User: The target is an opacity protein-like surface antigen from Sphaerotilaceae.

Target sequence: MQHQSRASSASRKSRADIRLIAAALLGLTALTSTEASAQVALSQPYVTAGYASFEGFSGGLYLGGGAKLGTLSSLFKLNVPGDLSVEGRYASASDSSYGLDLKATSFEGVAVANYPISPVFSAIAYAGLGMLKSDVSFSFGGITSKGSASTTELIGGVGVQYEVIPRLKVEARLGLLGYGSTTTVGAQYRF

Starting minibinder: DHRKYYEDFIQDLKKAAKELKAIIKRLESSDNPDDEEHKKKLKKAKKMYKFLMKFLKKQEKRLQ

Co-folded model of the target and the binder:
């Protein structure tokens, strides 16, 4: 019983999904780094951070980074202003009380389209892949209980950005596709 | 896959709740009712169970 409960299907699925998404994000990052000669295609790197709302958890933090791929007009051969970027995000939330630990973690890789509404306001839309893992555990009186569940899904949503000062934007996003509604509020600093 | 994720996590939460309830039942049947350490353990276990059941209800609502 302990072997099945500790290393059962949930544990195997969770580790495989995390490793695949992590490898894809690391591979994408390594490709952008080794493609420095193609900086016209990947430019204006940025970092993001802020607060994330997770389903059923009392809130969490996110951290991410990305870079511009190009303009929407050139990439899609359309007469549309705006840019397309690739972005990776990590987020985590936990609830702990009385020795019980509940934790959620996500890793996301998305393409982000930015459409300027004004010089300082933009609408954004994003789509990509995300992995969500949730864990429960406790130890009491020499007894330990653990459980884990994960999912890898197509994710996407919309948001807005406001340029507070040059290179610094605040943003809010609403997740519309995938593992529930995820709302984030944070900042982006573009190098 | 989304629905299966919630069903799997809810099963894990229920399993943890069952184990915790068994611990509480064992503590309630103990032969040392006036021991302050025993009283503290029982209160802590009951608070942990209450917190877990609240969180489980939240997850069940998301399953619809």
């Amino acid at each position: 019983m302990q072997h099945q409960s500790r290393a059962s299907s949930a544990s195997r699925k969770s580790r495989a999904d995390i490793r695949l998404i992590a490898a894809a994000l690391l591979g994408l990052t390594a490709l952008t780094s080794t493609e420095a000669s193609a900086q016209v295609a990947l430019s204006q790197p940025y970092v993001t951070a802020g607060y994330a709302s997770f389903e059923g958890f009392s809130g969490g933090l996110y951290l991410g980074g990305g870079a511009k791929l190009g303009t929407l007009s050139s990439l899609f051969k359309l007469n549309v202003p705006g840019d397309l970027s690739v972005e990776g995000r990590y987020a985590s939330a936990s609830d702990s009380s009385y020795g019980l630990d509940l934790k959620a973690t996500s890793f996301e890789g998305v393409a982000v389209a930015n459409y300027p509404i004004s010089p300082v306001f933009s609408a954004i839309a994003y789509a990509g892949l995300g992995m969500l893992k949730s864990d429960v555990s406790f130890s009491f009186g020499g007894i330990t209980s653990k459980g884990s569940a994960s999912t890898t899904e197509l994710i996407g949503g919309v948001g807005v950005q406001y340029e507070v000062i040059p290179r610094l934007k605040v943003e809010a996003r609403l997740g519309l596709l995938g593992y529930g509604s995820t709302t984030t509020v944070g900042a982006q600093y573009r190098f | 896959d989304h629905r299966k994720y919630y069903e799997d996590f809810i099963q894990d939460l229920k399993k943890a709740a069952k184990e915790l309830k068994a611990i509480i039942k064992r503590l309630e049947s103990s032969d040392n009712p006036d021991d302050e350490e025993h009283k503290k353990k029982l209160k802590k276990a009951k608070k942990m169970y209450k917190f877990l059941m609240k969180f489980l209800k939240k997850q069940e609502k998301r399953l619809q």

Model: Every structure and binding outcome here comes from prediction, not measurement.

User: What happens on mutating the binder's phenylalanine 9 to methionine?

Model: The mutation is expected to hurt, so the starting design remains the current lead. In the first helix, Phe9 rests against the target's Ser134, Asp135, Val136 and Ala149. Methionine only grazes Ser134 and Ala149, and binder Gln59 loses its hydrogen bond to the backbone of target Glu55. A broad ring probably covers these strands better than a slender, flexible chain.

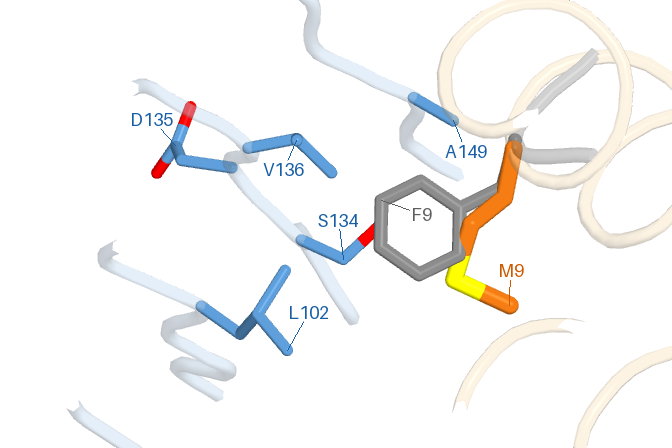
Phenylalanine 9 to methionine, with the old side chain gray, the new one orange, and target residues including Ser134, Val136 and Ala149 blue. Here and below, any dashes link polar atoms that lie close in one sampled model; the text counts only contacts that most of the models share.

User: What about leucine 52 to phenylalanine, in the second helix?

Model: The calculation strongly disfavors it. Leu52 contacts target Leu100, while phenylalanine also reaches Val136 and Phe138, but with the binder docked differently. The ring may be too bulky for the original arrangement, so touching more residues need not mean a better fit.

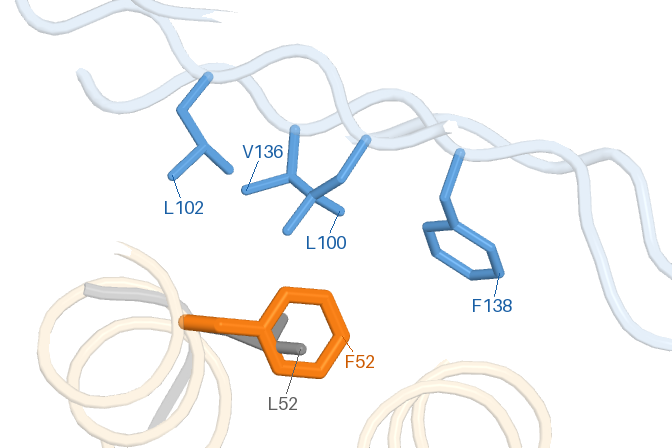
Leucine 52 to phenylalanine near target Leu100, Val136 and Phe138, with the old binder overlaid on the new pose.

User: And phenylalanine 55 to serine?

Model: The modelled interaction gets much weaker. Phe55, in the second helix, nestles against the target's Gly56, Phe57 and Leu102. The mutant cannot be placed reliably, so its contacts are unknown, but small, polar serine presumably cannot cover that hydrophobic patch.

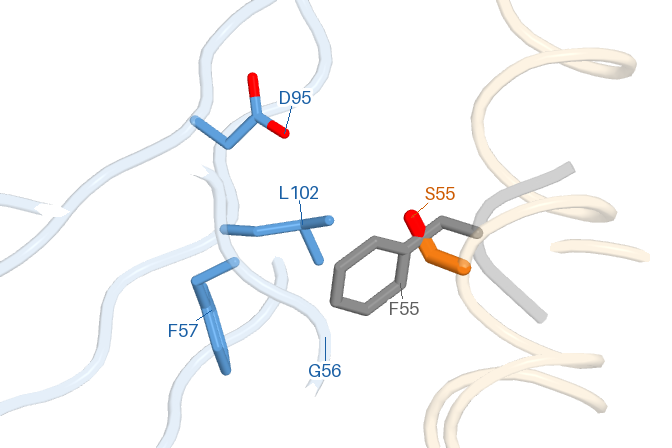
Phenylalanine 55 to serine, with target Gly56, Phe57, Asp95 and Leu102.

User: How does phenylalanine 51 to valine fare, one helical turn away?

Model: The prediction is essentially unchanged, and the current lead keeps Phe51. Its ring meets target Ser97, Leu100 and Leu102, while valine keeps the first two and trades Leu102 for Tyr98. A smaller hydrophobic group seems sufficient here.

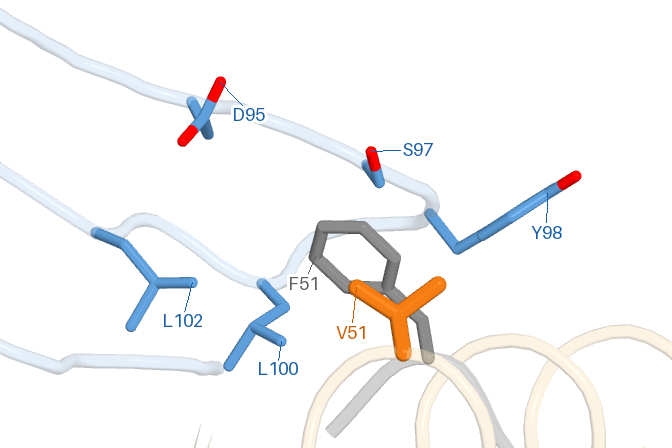
Phenylalanine 51 to valine beside target Ser97, Tyr98, Leu100 and Leu102.

User: What does aspartate 1 to tyrosine do?

Model: It is disfavored by the calculation. At the binder's tip, Asp1 only brushes target Thr151 and Glu153, and tyrosine brushes just Glu153. Such faint contacts do not explain the decline.

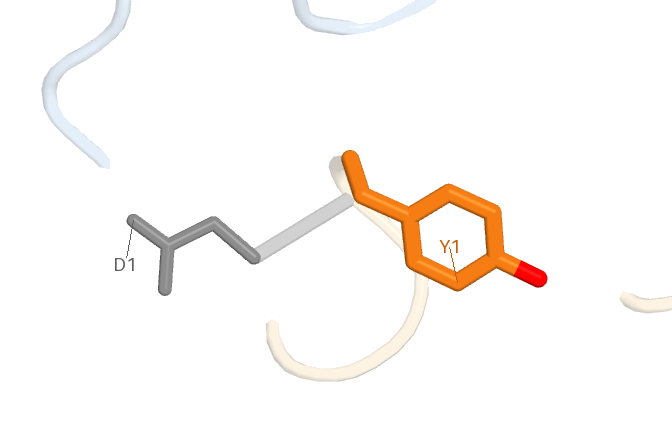
Aspartate 1 to tyrosine, with the old binder overlaid on the new pose and no target residue near enough to draw.

User: What about phenylalanine 51 to serine?

Model: This is expected to hurt badly. Serine touches target Tyr98 but gives up Ser97, Leu100 and Leu102. Among other shifts, binder Met48 loses target Leu100 and binder Lys44 loses target Tyr98. Since valine is tolerated, the position probably needs hydrophobic contact with Leu100 more than it needs a ring.

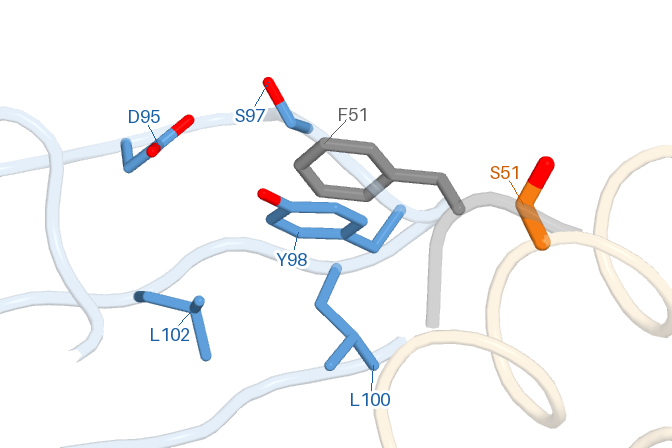
Phenylalanine 51 to serine beside target Ser97, Tyr98, Leu100 and Leu102.

User: And glutamate 19 to aspartate, in the first helix?

Model: The modelled interaction gets stronger, and this mutant becomes the current lead. Both side chains hydrogen-bond to target Ser145, but aspartate also sits snugly against it. Being one carbon shorter, it may hold the same charged group in place with less flexibility.

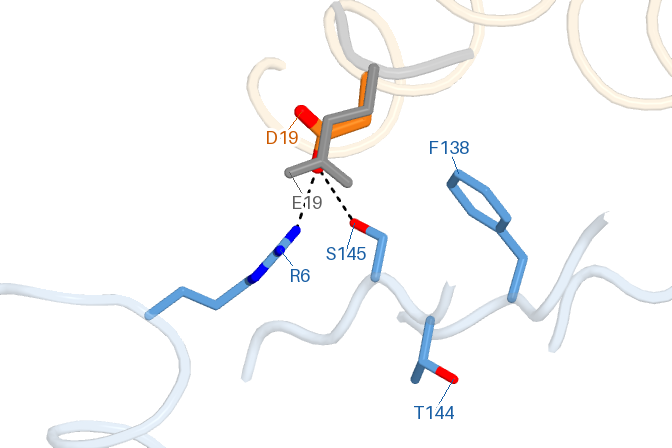
Glutamate 19 to aspartate near target Phe138, Thr144 and Ser145.

User: How about lysine 44 to histidine?

Model: The calculation shows no real preference, so Lys44 stays. From the second helix, either residue lies against target Tyr98 and Phe140. Histidine adds a hydrogen bond to the Tyr98 backbone, which may do little more than replace one to water.

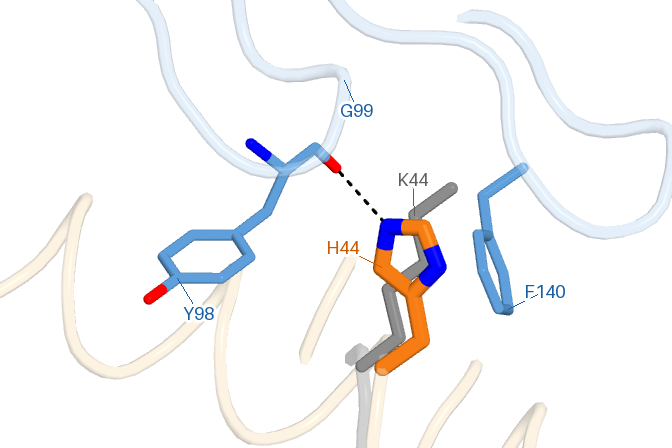
Lysine 44 to histidine beside target Tyr98, Gly99 and Phe140.

User: What happens with tyrosine 5 to phenylalanine together with leucine 13 to asparagine?

Model: The pair is strongly disfavored by the calculation, which finds no dependable placement for the mutant. In the current lead's first helix, Tyr5 lies across target Leu132, Ser134, Ala149, Ser150 and Thr151 and hydrogen-bonds to Ser134, while Leu13 meets target Val136. One mutation removes a hydroxyl and the other makes a hydrophobic side chain polar. Either or both could be responsible.

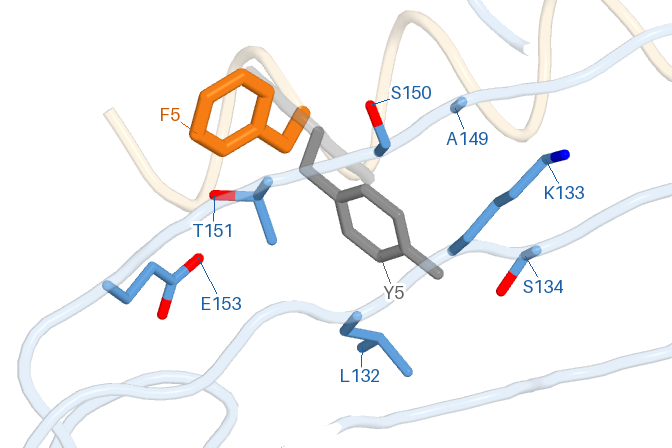
Tyrosine 5 to phenylalanine near target Leu132, Ser134 and Thr151, with the mutant overlaid on the earlier pose.

User: What does leucine 52 to phenylalanine do now that the binder carries Asp19?

Model: Again the modelled interaction gets much weaker. Leucine contacts target Leu100, whereas this mutant has no trustworthy docked position. That supports the idea that there is little room for a ring here.

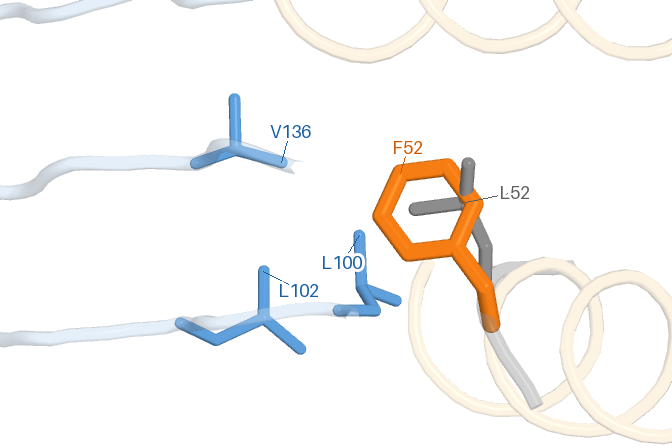
Leucine 52 to phenylalanine near target Leu100, Leu102 and Val136, with the mutant overlaid on the earlier pose.

User: And arginine 62 to lysine?

Model: It is expected to make little difference, and Arg62 is kept. Near the end of the second helix, arginine touches the target loop at Glu55 and Gly56. Lysine forms a salt bridge with Glu55, while binder His2 loses its hydrogen bond to target Glu153. Either positive side chain seems to suit this acidic neighbor.

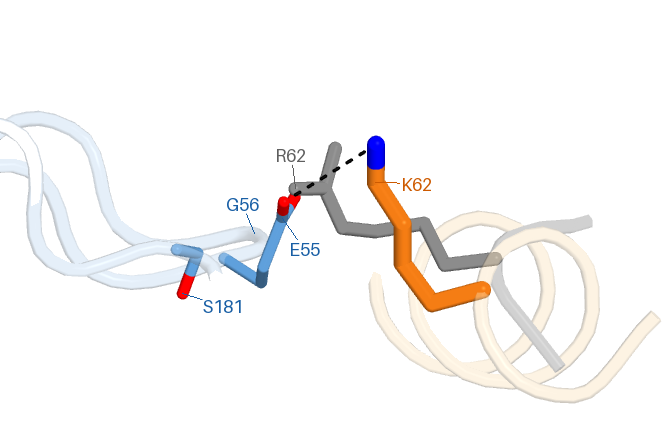
Arginine 62 to lysine, with target Glu55, Gly56 and Ser181.

User: How does aspartate 19 to isoleucine fare?

Model: The modelled interaction gets weaker, so Asp19 stays. Isoleucine leans on target Phe138 but cannot hydrogen-bond to Ser145. Binder His2 also loses its bond to target Glu153 and its contact with Tyr179, and binder Phe9 loses target Phe57. Glutamate and aspartate both bond to Ser145, suggesting that a polar partner matters here.

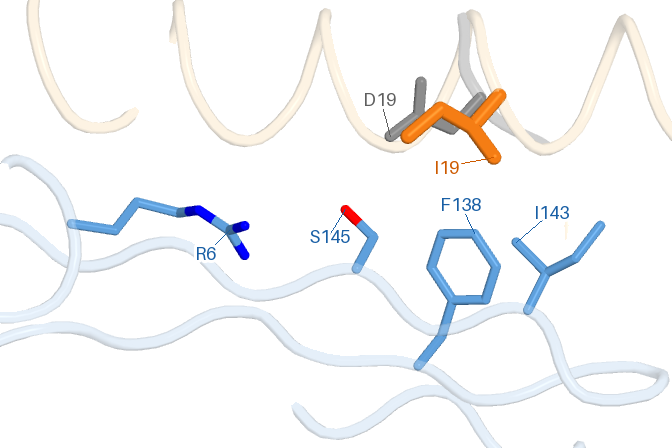
Aspartate 19 to isoleucine near target Phe138, Ile143 and Ser145.

User: What about phenylalanine 9 to tryptophan?

Model: It is favored by the calculation and joins Asp19 in the current lead. Tryptophan keeps the contacts with target Ser134, Asp135 and Val136, and reaches Leu102 and Ala149 in place of Phe57, although binder Phe51 loses target Asp95. Taken with the methionine result, this suggests that the site rewards a large, flat aromatic surface.

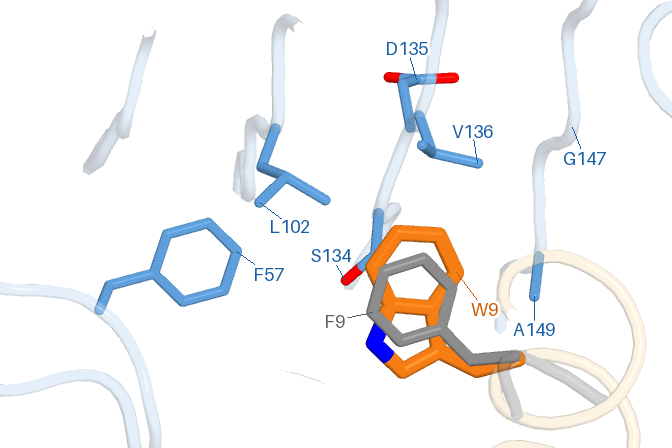
Phenylalanine 9 to tryptophan among target Phe57, Leu102, Ser134, Val136 and Ala149.

User: And aspartate 1 to serine together with alanine 16 to valine?

Model: The pair is expected to help, and both enter the current lead. Ser1, like aspartate, only skims target Thr151 and Glu153. In the first helix, Ala16 touches just target Val136, whereas valine also reaches Phe138, Ser145 and Lys146. Binder Trp9 gains target Ser148, and binder Lys15 gains a hydrogen bond to the backbone of target Lys146. Valine plausibly fills a gap, but neither mutation appears alone, so the credit cannot be assigned.

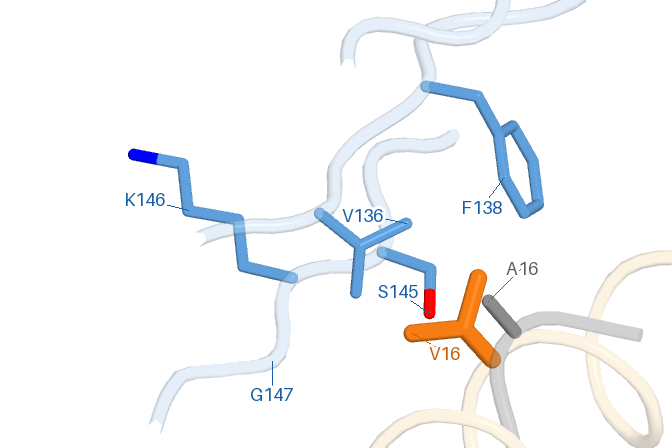
Alanine 16 to valine beside target Val136, Phe138, Ser145 and Lys146.

User: What does methionine 48 to glutamine do?

Model: The calculation disfavors it. Met48 stretches from the second helix across target Tyr98, Gly99, Leu100 and Phe138. Glutamine retains only Tyr98, hydrogen-bonding to its backbone, while binder Arg62 gains a bond to target Ser181. The new bonds apparently do not repay the lost hydrophobic packing.

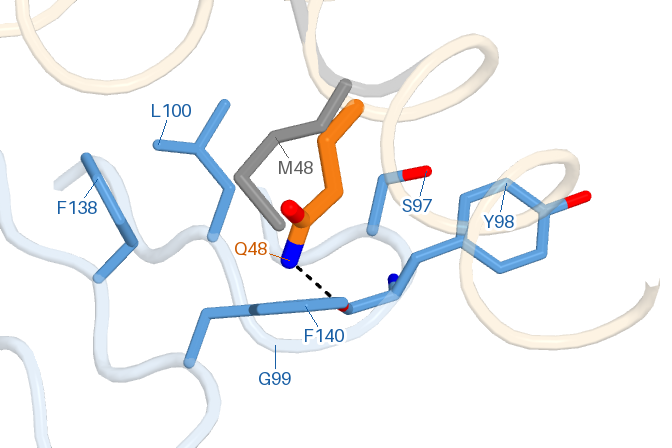
Methionine 48 to glutamine near target Tyr98, Gly99, Leu100 and Phe138.

User: How does lysine 44 to histidine fare in the current lead?

Model: The modelled interaction stays about level, so the mutation is not kept. Lys44 now touches only target Tyr98. Histidine adds Phe140 and a hydrogen bond to the Tyr98 backbone, again without a clear benefit.

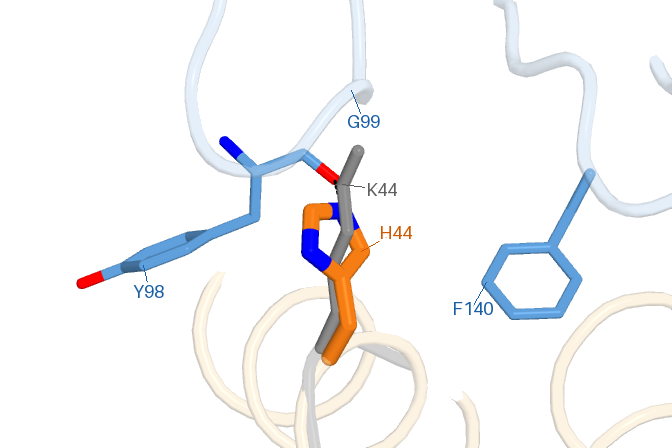
Lysine 44 to histidine, with target Tyr98, Gly99 and Phe140.

User: What about isoleucine 23 to valine combined with lysine 44 to histidine?

Model: The combination is expected to be roughly neutral, leaving the current lead in place. In the first helix, Val23 keeps isoleucine's contacts with target Phe140 and Ile143 but loses Phe138. Binder His44 bonds to the target's Tyr98 backbone and adds contacts with Arg6 and Phe140. Elsewhere, target Phe140 gains binder Met48 but loses Leu27, and binder His2 loses target Glu153. Gains and losses may simply cancel.

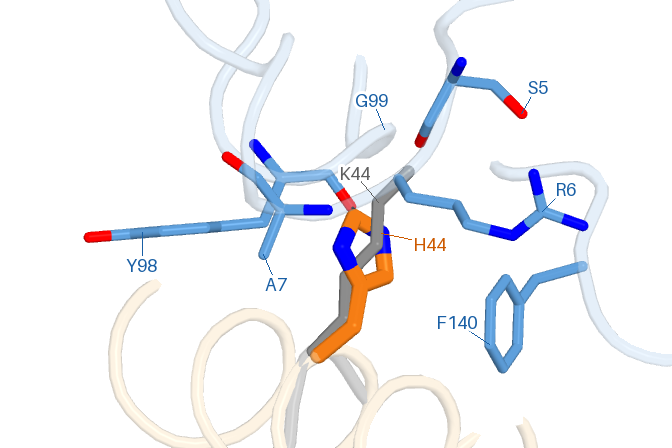
Lysine 44 to histidine near target Arg6, Tyr98 and Phe140, with the old binder overlaid on the new pose.

User: Which design comes out best overall?

Model: It is the one carrying aspartate 1 to serine, phenylalanine 9 to tryptophan, alanine 16 to valine and glutamate 19 to aspartate. The calculation strongly favors it over the start and predicts its interface with confidence.

Final sequence: SHRKYYEDWIQDLKKVAKDLKAIIKRLESSDNPDDEEHKKKLKKAKKMYKFLMKFLKKQEKRLQ

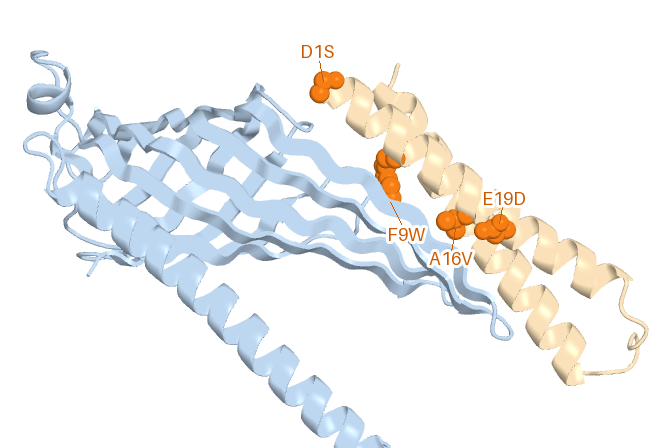
The whole final complex, with the target pale blue, the binder pale orange and side chains that differ from the start as orange spheres.

User: So what does this target want from a binder?

Model: The predictions favor hydrophobic coverage of its strands and neighboring loops, supported by a few polar contacts. On the binder's first helix, that means a large aromatic at position 9, over target Leu102 and Val136, and a short hydrogen-bond acceptor at 19 for target Ser145. Binder Tyr5 and Leu13 are worth keeping, and Val16 with Ser1 is favored, though each pair is judged only jointly.

On the second helix, they favor methionine at 48, a hydrophobic residue at 51 and leucine at 52, all around target Leu100, plus phenylalanine at 55 against target Phe57 and Leu102. Position 62 accepts arginine or lysine opposite target Glu55, and 44 accepts lysine or histidine.

They disfavor polar replacements at 48, 51 and 55, phenylalanine at 52, methionine at 9, isoleucine at 19 and tyrosine at 1. An extra contact or hydrogen bond is not always expected to help, especially when it comes at the cost of hydrophobic packing.